# Redesigning an antibody Fv against the VapC endonuclease

The target is the tRNA(fMet)-specific endonuclease VapC from Granulicella aggregans, the toxin half of a toxin-antitoxin pair. The binder is an antibody Fv, numbered sequentially along each chain.

Target sequence: MIQQRQYMLDTNMASYIIKGTHPNVSSRLTQVPMDQLLISAVTEGELIYGLERKPNATALRRLVESFLQIVTVLPWDSVVARVYGTVRANLETQGTPMGNLDTMIGAHSLAVGAVVVTHDKAFRHIFGLQLEDWTV

Starting design, heavy and light chains: VH: QVQLQESGPGLVKPSETLSLTCTVSGGSINSGSSSWVRQPPGKGLEWIGYIYHGVDTNYNPSLKSRLTISVDMSKSQFSLTLSSATAADTAVYYCARRYNSRKIPRRWYWGQGTLVTVSS VL: DIVMTQSPLSLPVTPGEPASISCRSSQSLSENSPLLQLAWYLQKPGQSPQLLIYLVKRRDSGVPDRFSGSGSGTDFTLKISRVEAEDVGVYYCMQSEDHPYTFGQGTRLEIK

Computed backbone of the complex, before any changes:
Amino acid sequence: MIQQRQYMLDTNMASYIIKGTHPNVSSRLTQVPMDQLLISAVTEGELIYGLERKPNATALRRLVESFLQIVTVLPWDSVVARVYGTVRANLETQGTPMGNLDTMIGAHSLAVGAVVVTHDKAFRHIFGLQLEDWTV
Amino acid sequence: QVQLQESGPGLVKPSETLSLTCTVSGGSINSGSSSWVRQPPGKGLEWIGYIYHGVDTNYNPSLKSRLTISVDMSKSQFSLTLSSATAADTAVYYCARRYNSRKIPRRWYWGQGTLVTVSS
Amino acid sequence: DIVMTQSPLSLPVTPGEPASISCRSSQSLSENSPLLQLAWYLQKPGQSPQLLIYLVKRRDSGVPDRFSGSGSGTDFTLKISRVEAEDVGVYYCMQSEDHPYTFGQGTRLEIK
Repeated sequence: MIQQRQYMLDTNMASYIIKGTHPNVSSRLTQVPMDQLLISAVTEGELIYGLERKPNATALRRLVESFLQIVTVLPWDSVVARVYGTVRANLETQGTPMGNLDTMIGAHSLAVGAVVVTHDKAFRHIFGLQLEDWTV
Repeated sequence: QVQLQESGPGLVKPSETLSLTCTVSGGSINSGSSSWVRQPPGKGLEWIGYIYHGVDTNYNPSLKSRLTISVDMSKSQFSLTLSSATAADTAVYYCARRYNSRKIPRRWYWGQGTLVTVSS
Repeated sequence: DIVMTQSPLSLPVTPGEPASISCRSSQSLSENSPLLQLAWYLQKPGQSPQLLIYLVKRRDSGVPDRFSGSGSGTDFTLKISRVEAEDVGVYYCMQSEDHPYTFGQGTRLEIK
């Protein structure tokens, strides 16, 4: 009753929304209140990096800027960092490592109690993390 | 509670610089976007520009050559300067912010507006 | 610049009746984006503008559900299912899809 569902998009999912390339993702997005839609500052950084690699893509820049003004961007702070240390160590012990940035995003989602929204099944290896794939 | 308050001179002489400051309380100024909008007396709204995260600016092209929007994080303020003022710049000026933080509701927060008259 | 054209410019309404305001853009706004940047503002007499609707159809926090938005491409609509006295003011649509961001001319809603 008190708990509102919170959704943290991984970087690929954010890109799908920005580019409008996946009807299922777009449809699901329209059903979610915007204050429940999160991205990590790590994802913000990756989106900005993509823009800086493509300085002539002015239409894409406008779409990314509009997206970043609409979604809730959460800082990756010391609380998240402690969760990340545990998550990374556990993944290494299990023999199921992830890329560094994806691990940071997964730990962020876990730390804030959000459902991570991703198509990447590697996130399933993070203990306690709830996961949804809006592409299906 | 996020609150915005415009301040600056109500009268500016032609060819001088119009300067306004928006003071923000109840929220971080380096999160989200900081915008200026103006409304000439009896007319509609005109977007002036914004600054996002204190560094990324977008200006209305019709004003771009005369316009600067800046942030002073230590004072929790963002500012507008518009050089070479003319009578066409007479308007009520509004500051506005939108946040993308979970701690502050995602909505636009507007100041009350301040009239600036450009006249000899 | 994208020109936003509102209709009607003046809208007298009897309390309790529905109202509808049209906004047309001079060029198609992004049709494939689920985050199409079309907003509606209300400026009550003597007040600053306040956001009603963003992303075409999403109500801002605290906005009554008698307000609804719809549209795509070049044609957008704000509807008020039952007009109340507090709804008096000037309504503006705004696009923020392309720079410069632009407002419609405004629709003055008045009680008849």

Both the structures and the effects described here come from computer prediction, not measurement, and real binding may differ.

The starting design sits across the target's helices and a neighbouring strand. The heavy chain covers the target's L68 to L74: Y50 hydrogen bonds to Q69, Y52 and N100 reach the backbone of L68, and R102 lies on L74. Heavy H53 hydrogen bonds to E44. The light chain covers the helical side, where P34 and L35 meet I17, S26, L29 and F67, while R58 hydrogen bonds to the backbone of L29 and V32. Light D98 forms a salt bridge with R62. One awkward spot is heavy D56, which lies near E65, another acid.

Each candidate below is compared with the incumbent, the best design so far, and replaces it only if it is predicted to be better.

## 1. Light L35R

This single substitution falls in CDR-L1. In the starting design, L35 nestles against the target's I17, L29 and F67, a greasy patch.

Predicted affinity falls sharply, and the starting design remains the incumbent. The model gives no reliable placement for R35, so there are no new contacts to read. The likely reason is polarity: arginine brings a positive charge to a place where leucine met mostly nonpolar side chains.

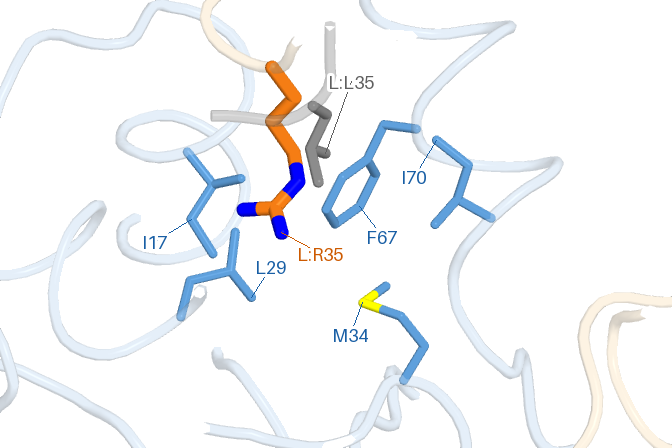
Light L35R laid onto the starting design's pose, with the old side chain gray, the new one orange, and target residues including I17, L29 and F67 blue. Throughout, dashed lines are the polar contacts of just the one model drawn; only those that persist from model to model count as bonds in the text.

## 2. Heavy Y50Q / light R58W

Heavy Y50, in CDR-H2, hydrogen bonds to the target's Q69. Light R58, in CDR-L2, hydrogen bonds through its side chain to the backbone of L29 and V32 and rests on M34.

The candidate strongly underperforms in silico, so neither substitution is kept. Again the predicted pose is too uncertain to show what Q50 or W58 does. Tryptophan lacks arginine's charge and much of its hydrogen-bonding capacity, which may contribute, but the pair cannot be separated.

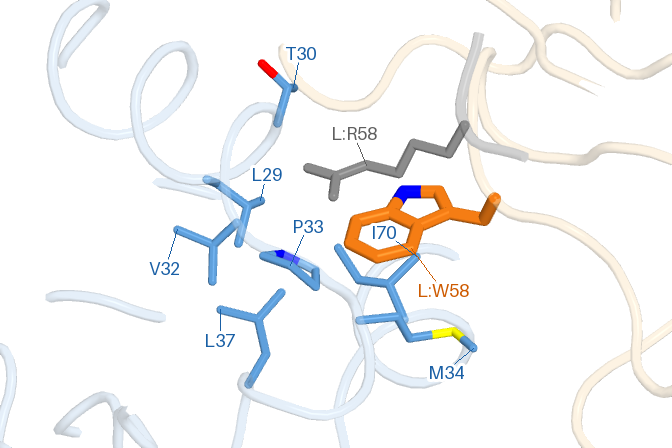
Light R58W beside target residues L29, V32 and M34.

## 3. Heavy W108E / light Y101F

Heavy W108, in CDR-H3, and light Y101, in CDR-L3, both lack a lasting contact with the target in the incumbent.

Here there is a predicted gain in affinity, and the candidate becomes the incumbent. Yet E108 and F101 make no steady contact either, and heavy N100 loses its backbone hydrogen bond and its packing with V73. The contacts therefore do not explain the improvement.

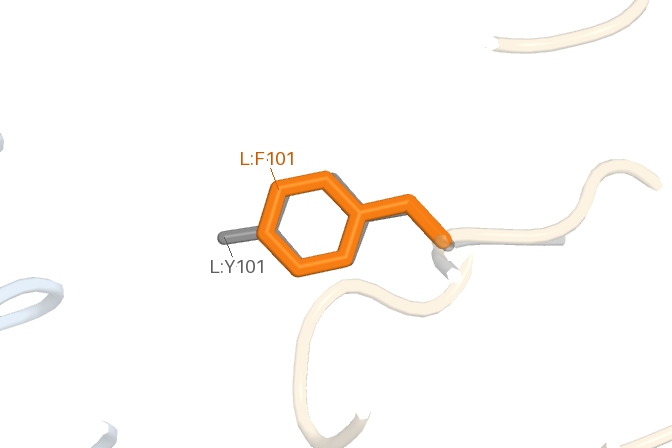
Light Y101F, with no target residue close enough to be drawn.

## 4. Heavy S33Y / heavy Y52W

Heavy S33, in CDR-H1, only grazes the target's Q69. Heavy Y52, in CDR-H2, lies against the same residue.

Predicted affinity is essentially unchanged, and the incumbent stays. The contacts themselves do change: Y33 hydrogen bonds to the backbone of E65 and covers E65 and Q69, while W52 spreads over I48, E65 and L68. Why this larger contact set brings no predicted benefit is not apparent from the model.

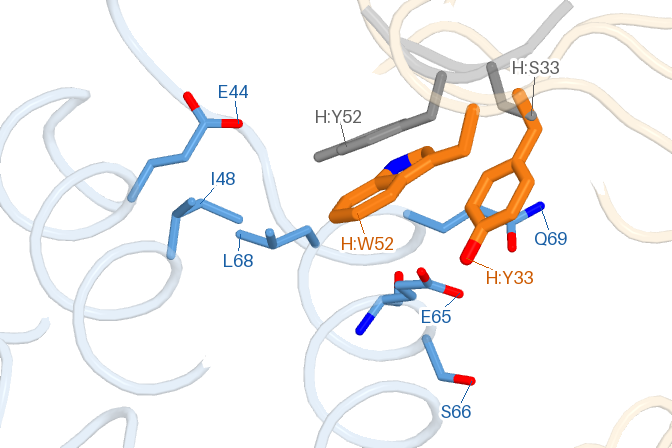
Heavy S33Y and Y52W near target residues I48, E65, L68 and Q69.

## 5. Heavy S31R / light R58W

Heavy S31, in CDR-H1, has no steady target contact. Light R58 still hydrogen bonds to the backbone of L29 and V32 and touches M34.

Predicted affinity is lower, and the incumbent holds. R31 does gain a salt bridge with the target's E44, and heavy R106 picks up a hydrogen bond to the backbone of M34. Against that, W58 touches T30 and M34 without R58's hydrogen bonds, and heavy Y52 lets go of Q69. The lost hydrogen bonds at position 58 may outweigh the new salt bridge, though the two substitutions were tested together.

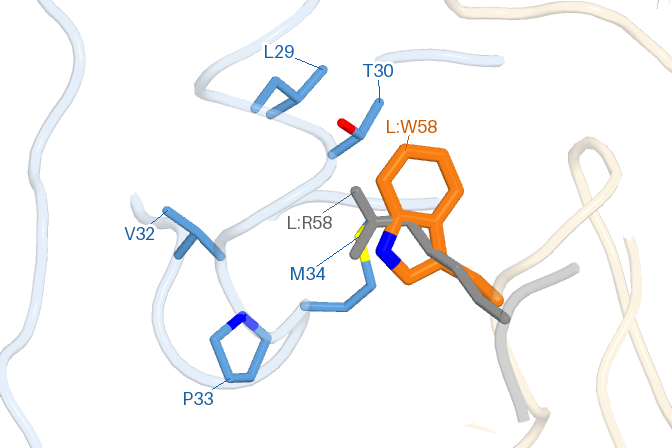
Light R58W near target residues L29, T30, V32 and M34.

## 6. Heavy Y52W / heavy R106S / light Q37L

Heavy Y52 lies on Q69. Heavy R106, in CDR-H3, covers M34 and I70 and hydrogen bonds to the backbone of I70. Light Q37, in CDR-L1, sits on S66.

This candidate outperforms the incumbent in silico and takes its place, carrying all three substitutions forward. W52 now covers E65 and L68, S106 retains only a slight touch on I70, and L37 stays on S66. Tryptophan's broad aromatic surface may help, but Y52W brought no gain alongside S33Y, so the credit stays with the trio.

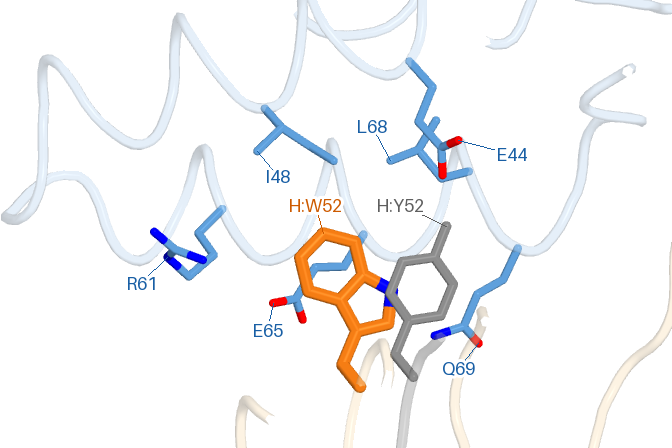
Heavy Y52W beside target residues E65, L68 and Q69.

## 7. Heavy R102K / light F101Y

Heavy R102, in CDR-H3, hydrogen bonds to the target's Q6 and lies on L74. Light F101 rests on R62.

Predicted affinity falls, and both substitutions are dropped. K102 stays on L74 but loses Q6, and Y101 has only marginal contact with R62. Two new hydrogen bonds, from heavy N100 to the backbone of V71 and from the backbone of light E97 to R62, do not rescue the candidate. Lysine keeps the positive charge but has fewer hydrogen-bonding groups than arginine, a plausible part of the loss.

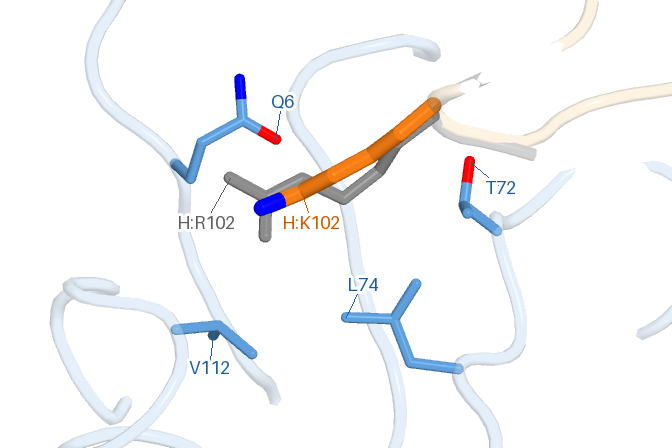
Heavy R102K near target residues Q6, L74 and V112.

## 8. Heavy G32K

Heavy G32, in CDR-H1, makes no steady contact with the target. It is the only residue changed.

Predicted affinity rises, and K32 joins the incumbent. Its side chain hydrogen bonds to the backbone of L68 and V71 and rests along Q69. Nearby, the backbone of heavy S33 hydrogen bonds to Q69 and H53 reaches I48, while N100 gives up a hydrogen bond to the backbone of Q69. Because the substitution stands alone, the predicted gain belongs to it. The probable reason is that lysine supplies a long, polar side chain where glycine has none.

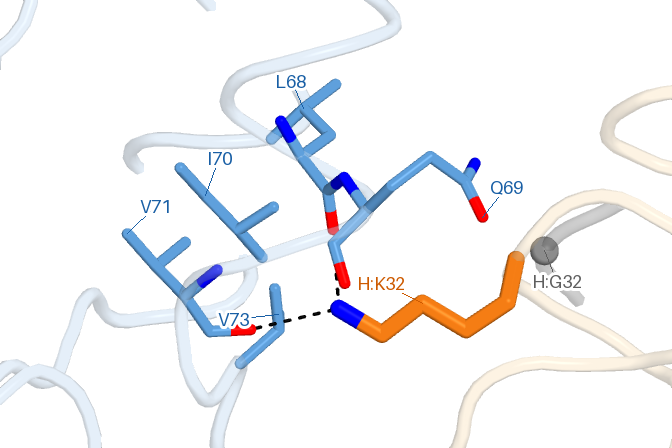
Heavy G32K near target residues L68, Q69 and V71.

## 9. Heavy H53M / light L55I / light F101E

Heavy H53, in CDR-H2, hydrogen bonds to the target's E44 and touches I48. Light L55, in CDR-L2, lies on I70, and light F101 on R62.

There is a large predicted loss, and the incumbent is unchanged. M53 and E101 find no steady contact, while I55 touches both M34 and I70. Heavy K32 also loses its hydrogen bonds to L68 and V71, and S33 its backbone bond to Q69. New hydrogen bonds from heavy R98, N100 and R107 do not compensate. The disruption around K32 is a likely contributor, but the model cannot say which substitution causes it.

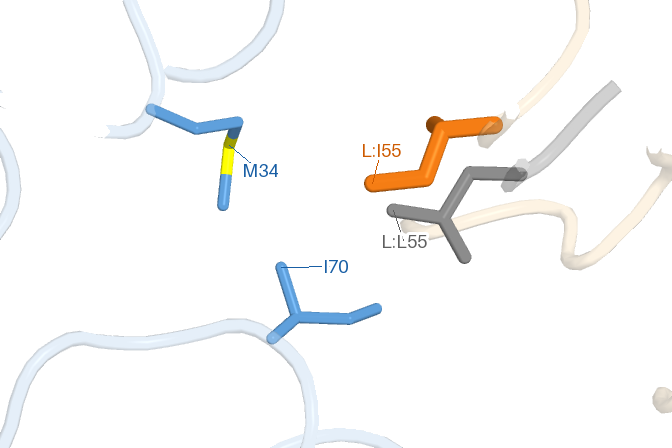
Light L55I beside target residues M34 and I70.

## 10. Heavy S33N

Heavy S33 hydrogen bonds to the target's Q69 through both its backbone and its side chain. This substitution is made alone.

Predicted affinity barely moves, so serine stays in the incumbent. N33 keeps both hydrogen bonds and adds side-chain contact with Q69. Elsewhere, heavy N100 hydrogen bonds to the backbone of V71 and light L35 touches I17. One small polar residue replacing another probably explains the similar result.

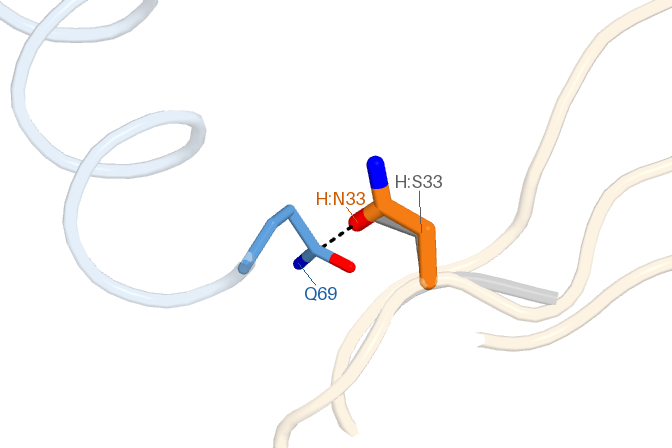
Heavy S33N beside target residue Q69.

## 11. Heavy R102F / light L55I / light R58K

Heavy R102 hydrogen bonds to the target's Q6 and to the backbone of V112, and lies on L74 and V112. Light L55 covers I70. Light R58 hydrogen bonds to the backbone of L29 and V32 and rests on M34.

The candidate underperforms in silico and is set aside. F102 covers Q6, L38, L74 and V112, but without hydrogen bonds. I55 has little left on I70, while K58 bonds to the backbone of T30 and V32. Phenylalanine's inability to hydrogen bond through its side chain is a reasonable suspect, with the other two changes unresolved.

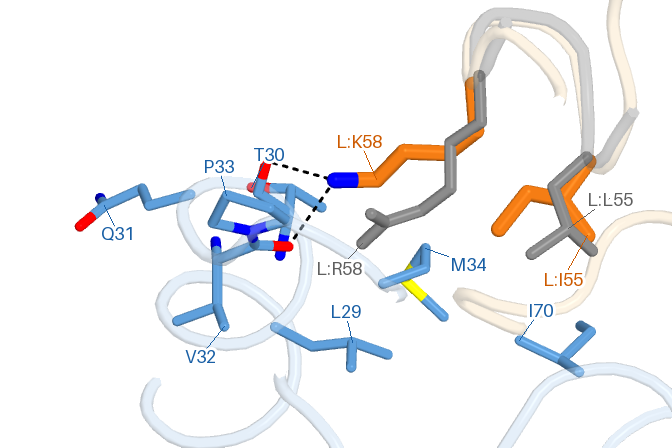
Light R58K and L55I near target residues L29, T30, V32, M34 and I70.

## 12. Heavy D56K / heavy N100L / light L55I

Heavy D56, in CDR-H2, now forms a salt bridge with the target's R61. Heavy N100, in CDR-H3, hydrogen bonds to the backbone of I70 and touches V71 and T72. Light L55 lies on I70.

Predicted affinity drops steeply, leaving the incumbent in place. None of the three new residues is placed reliably enough to describe its contacts. Leucine cannot replace the hydrogen bond made by N100's side chain, which may matter here, but the cause cannot be pinned to one position.

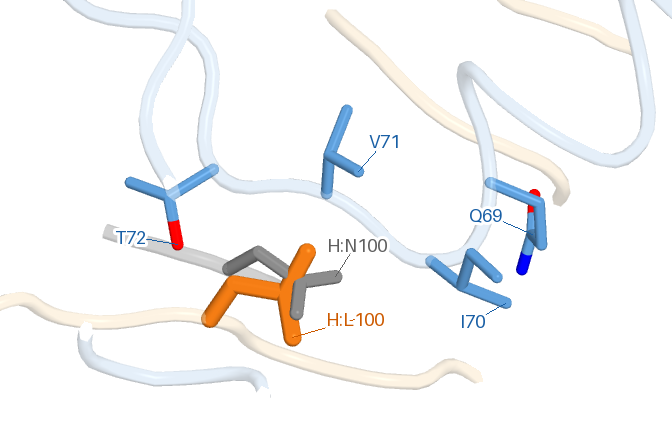
Heavy N100L near target residues I70, V71 and T72.

## 13. Heavy S33Y / light S33F / light E97L

Heavy S33 makes its two hydrogen bonds to Q69. Light S33, in CDR-L1, touches the target's L63, and light E97, in CDR-L3, only brushes R62.

The candidate is predicted to bind better and becomes the incumbent. Heavy Y33 hydrogen bonds to R62 and E65, covers E65 and Q69, and keeps the backbone bond to Q69. Light F33 moves onto S26, L97 still only brushes R62, and light N32 and L35 now meet L63. In exchange, L35 leaves F67 and heavy H53 loses E44 and I48. Tyrosine's ability to combine aromatic contact with hydrogen bonding probably helps, although the three substitutions arrive together.

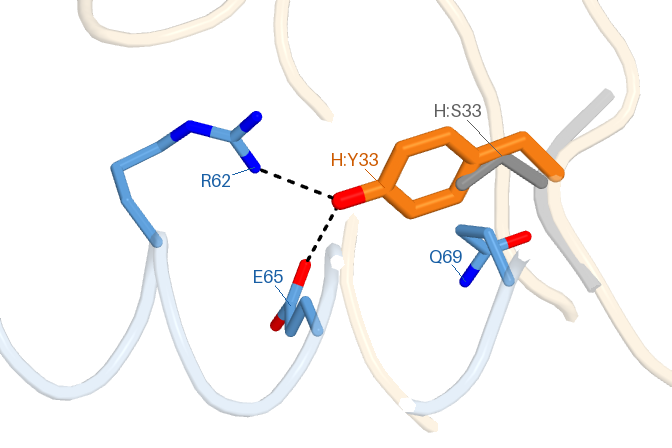
Heavy S33Y near target residues R62, E65 and Q69.

## 14. Heavy K32R / heavy Y33S / light N32D

Heavy K32 hydrogen bonds to the backbone of L68 and V71 and lies on Q69. Heavy Y33 engages R62, E65 and Q69. Light N32, in CDR-L1, touches L63.

Predicted affinity is much lower, and the incumbent survives. R32 reproduces K32's contacts. S33 keeps hydrogen bonds to Q69 but loses R62 and E65, D32 comes only marginally near G20, and light F33 leaves S26. Losing tyrosine's larger, aromatic side chain is a plausible reason, not an isolated one.

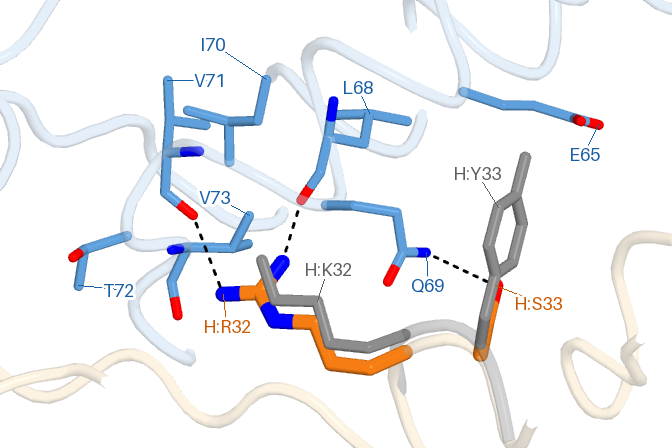
Heavy K32R and Y33S near target residues E65, L68, Q69 and V71.

## The best design

The best design overall is the candidate from trial 13, with a predicted affinity far higher than that of the starting design.

Final design, heavy and light chains: VH: QVQLQESGPGLVKPSETLSLTCTVSGGSINSKYSSWVRQPPGKGLEWIGYIWHGVDTNYNPSLKSRLTISVDMSKSQFSLTLSSATAADTAVYYCARRYNSRKIPSREYWGQGTLVTVSS VL: DIVMTQSPLSLPVTPGEPASISCRSSQSLSENFPLLLLAWYLQKPGQSPQLLIYLVKRRDSGVPDRFSGSGSGTDFTLKISRVEAEDVGVYYCMQSLDHPFTFGQGTRLEIK

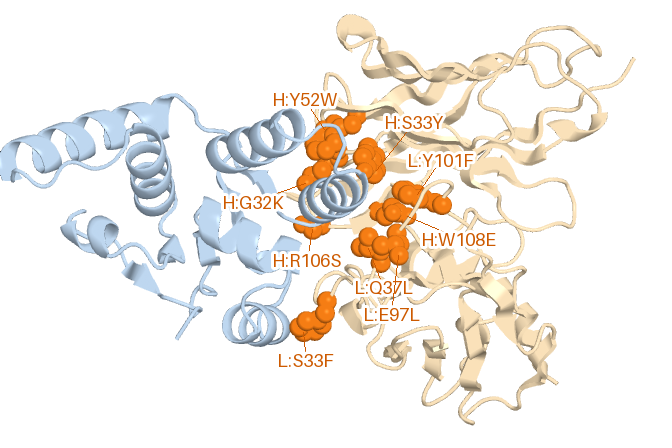
The whole final complex, with the target pale blue, the binder pale orange, and the side chains that differ from the start shown as orange spheres.

## What this target wants from a binder

The predictions favor a heavy chain that hydrogen bonds along the target's L68 to V71 while covering E65 and Q69. The clearest evidence is at heavy 32, where lysine alone brings a gain. At heavy 33, serine and asparagine score alike; tyrosine appears in the best design, but its benefit depends on context or on its partners. Tryptophan at heavy 52 is similar: neutral in one combination, part of a gain in another.

Heavy 102 appears to favor arginine, which pairs hydrogen bonds with contact on L74, since candidates with lysine or phenylalanine there do worse. Keeping asparagine at heavy 100 is also sensible, though its replacement was never tested alone.

On the light chain, position 35 wants a nonpolar side chain, and a charge there is the clearest thing to avoid. Arginine at light 58 looks worth keeping for its hydrogen bonds to the target's backbone: candidates with tryptophan or lysine all do worse, always with other changes present. Leucine at light 55 and phenylalanine at light 101 are the safer choices on the same limited evidence.

Finally, a new contact is no guarantee of a predicted gain. The salt bridge to E44 came with a loss, and the changes at heavy 108 and light 101 came with a gain that no contact explains.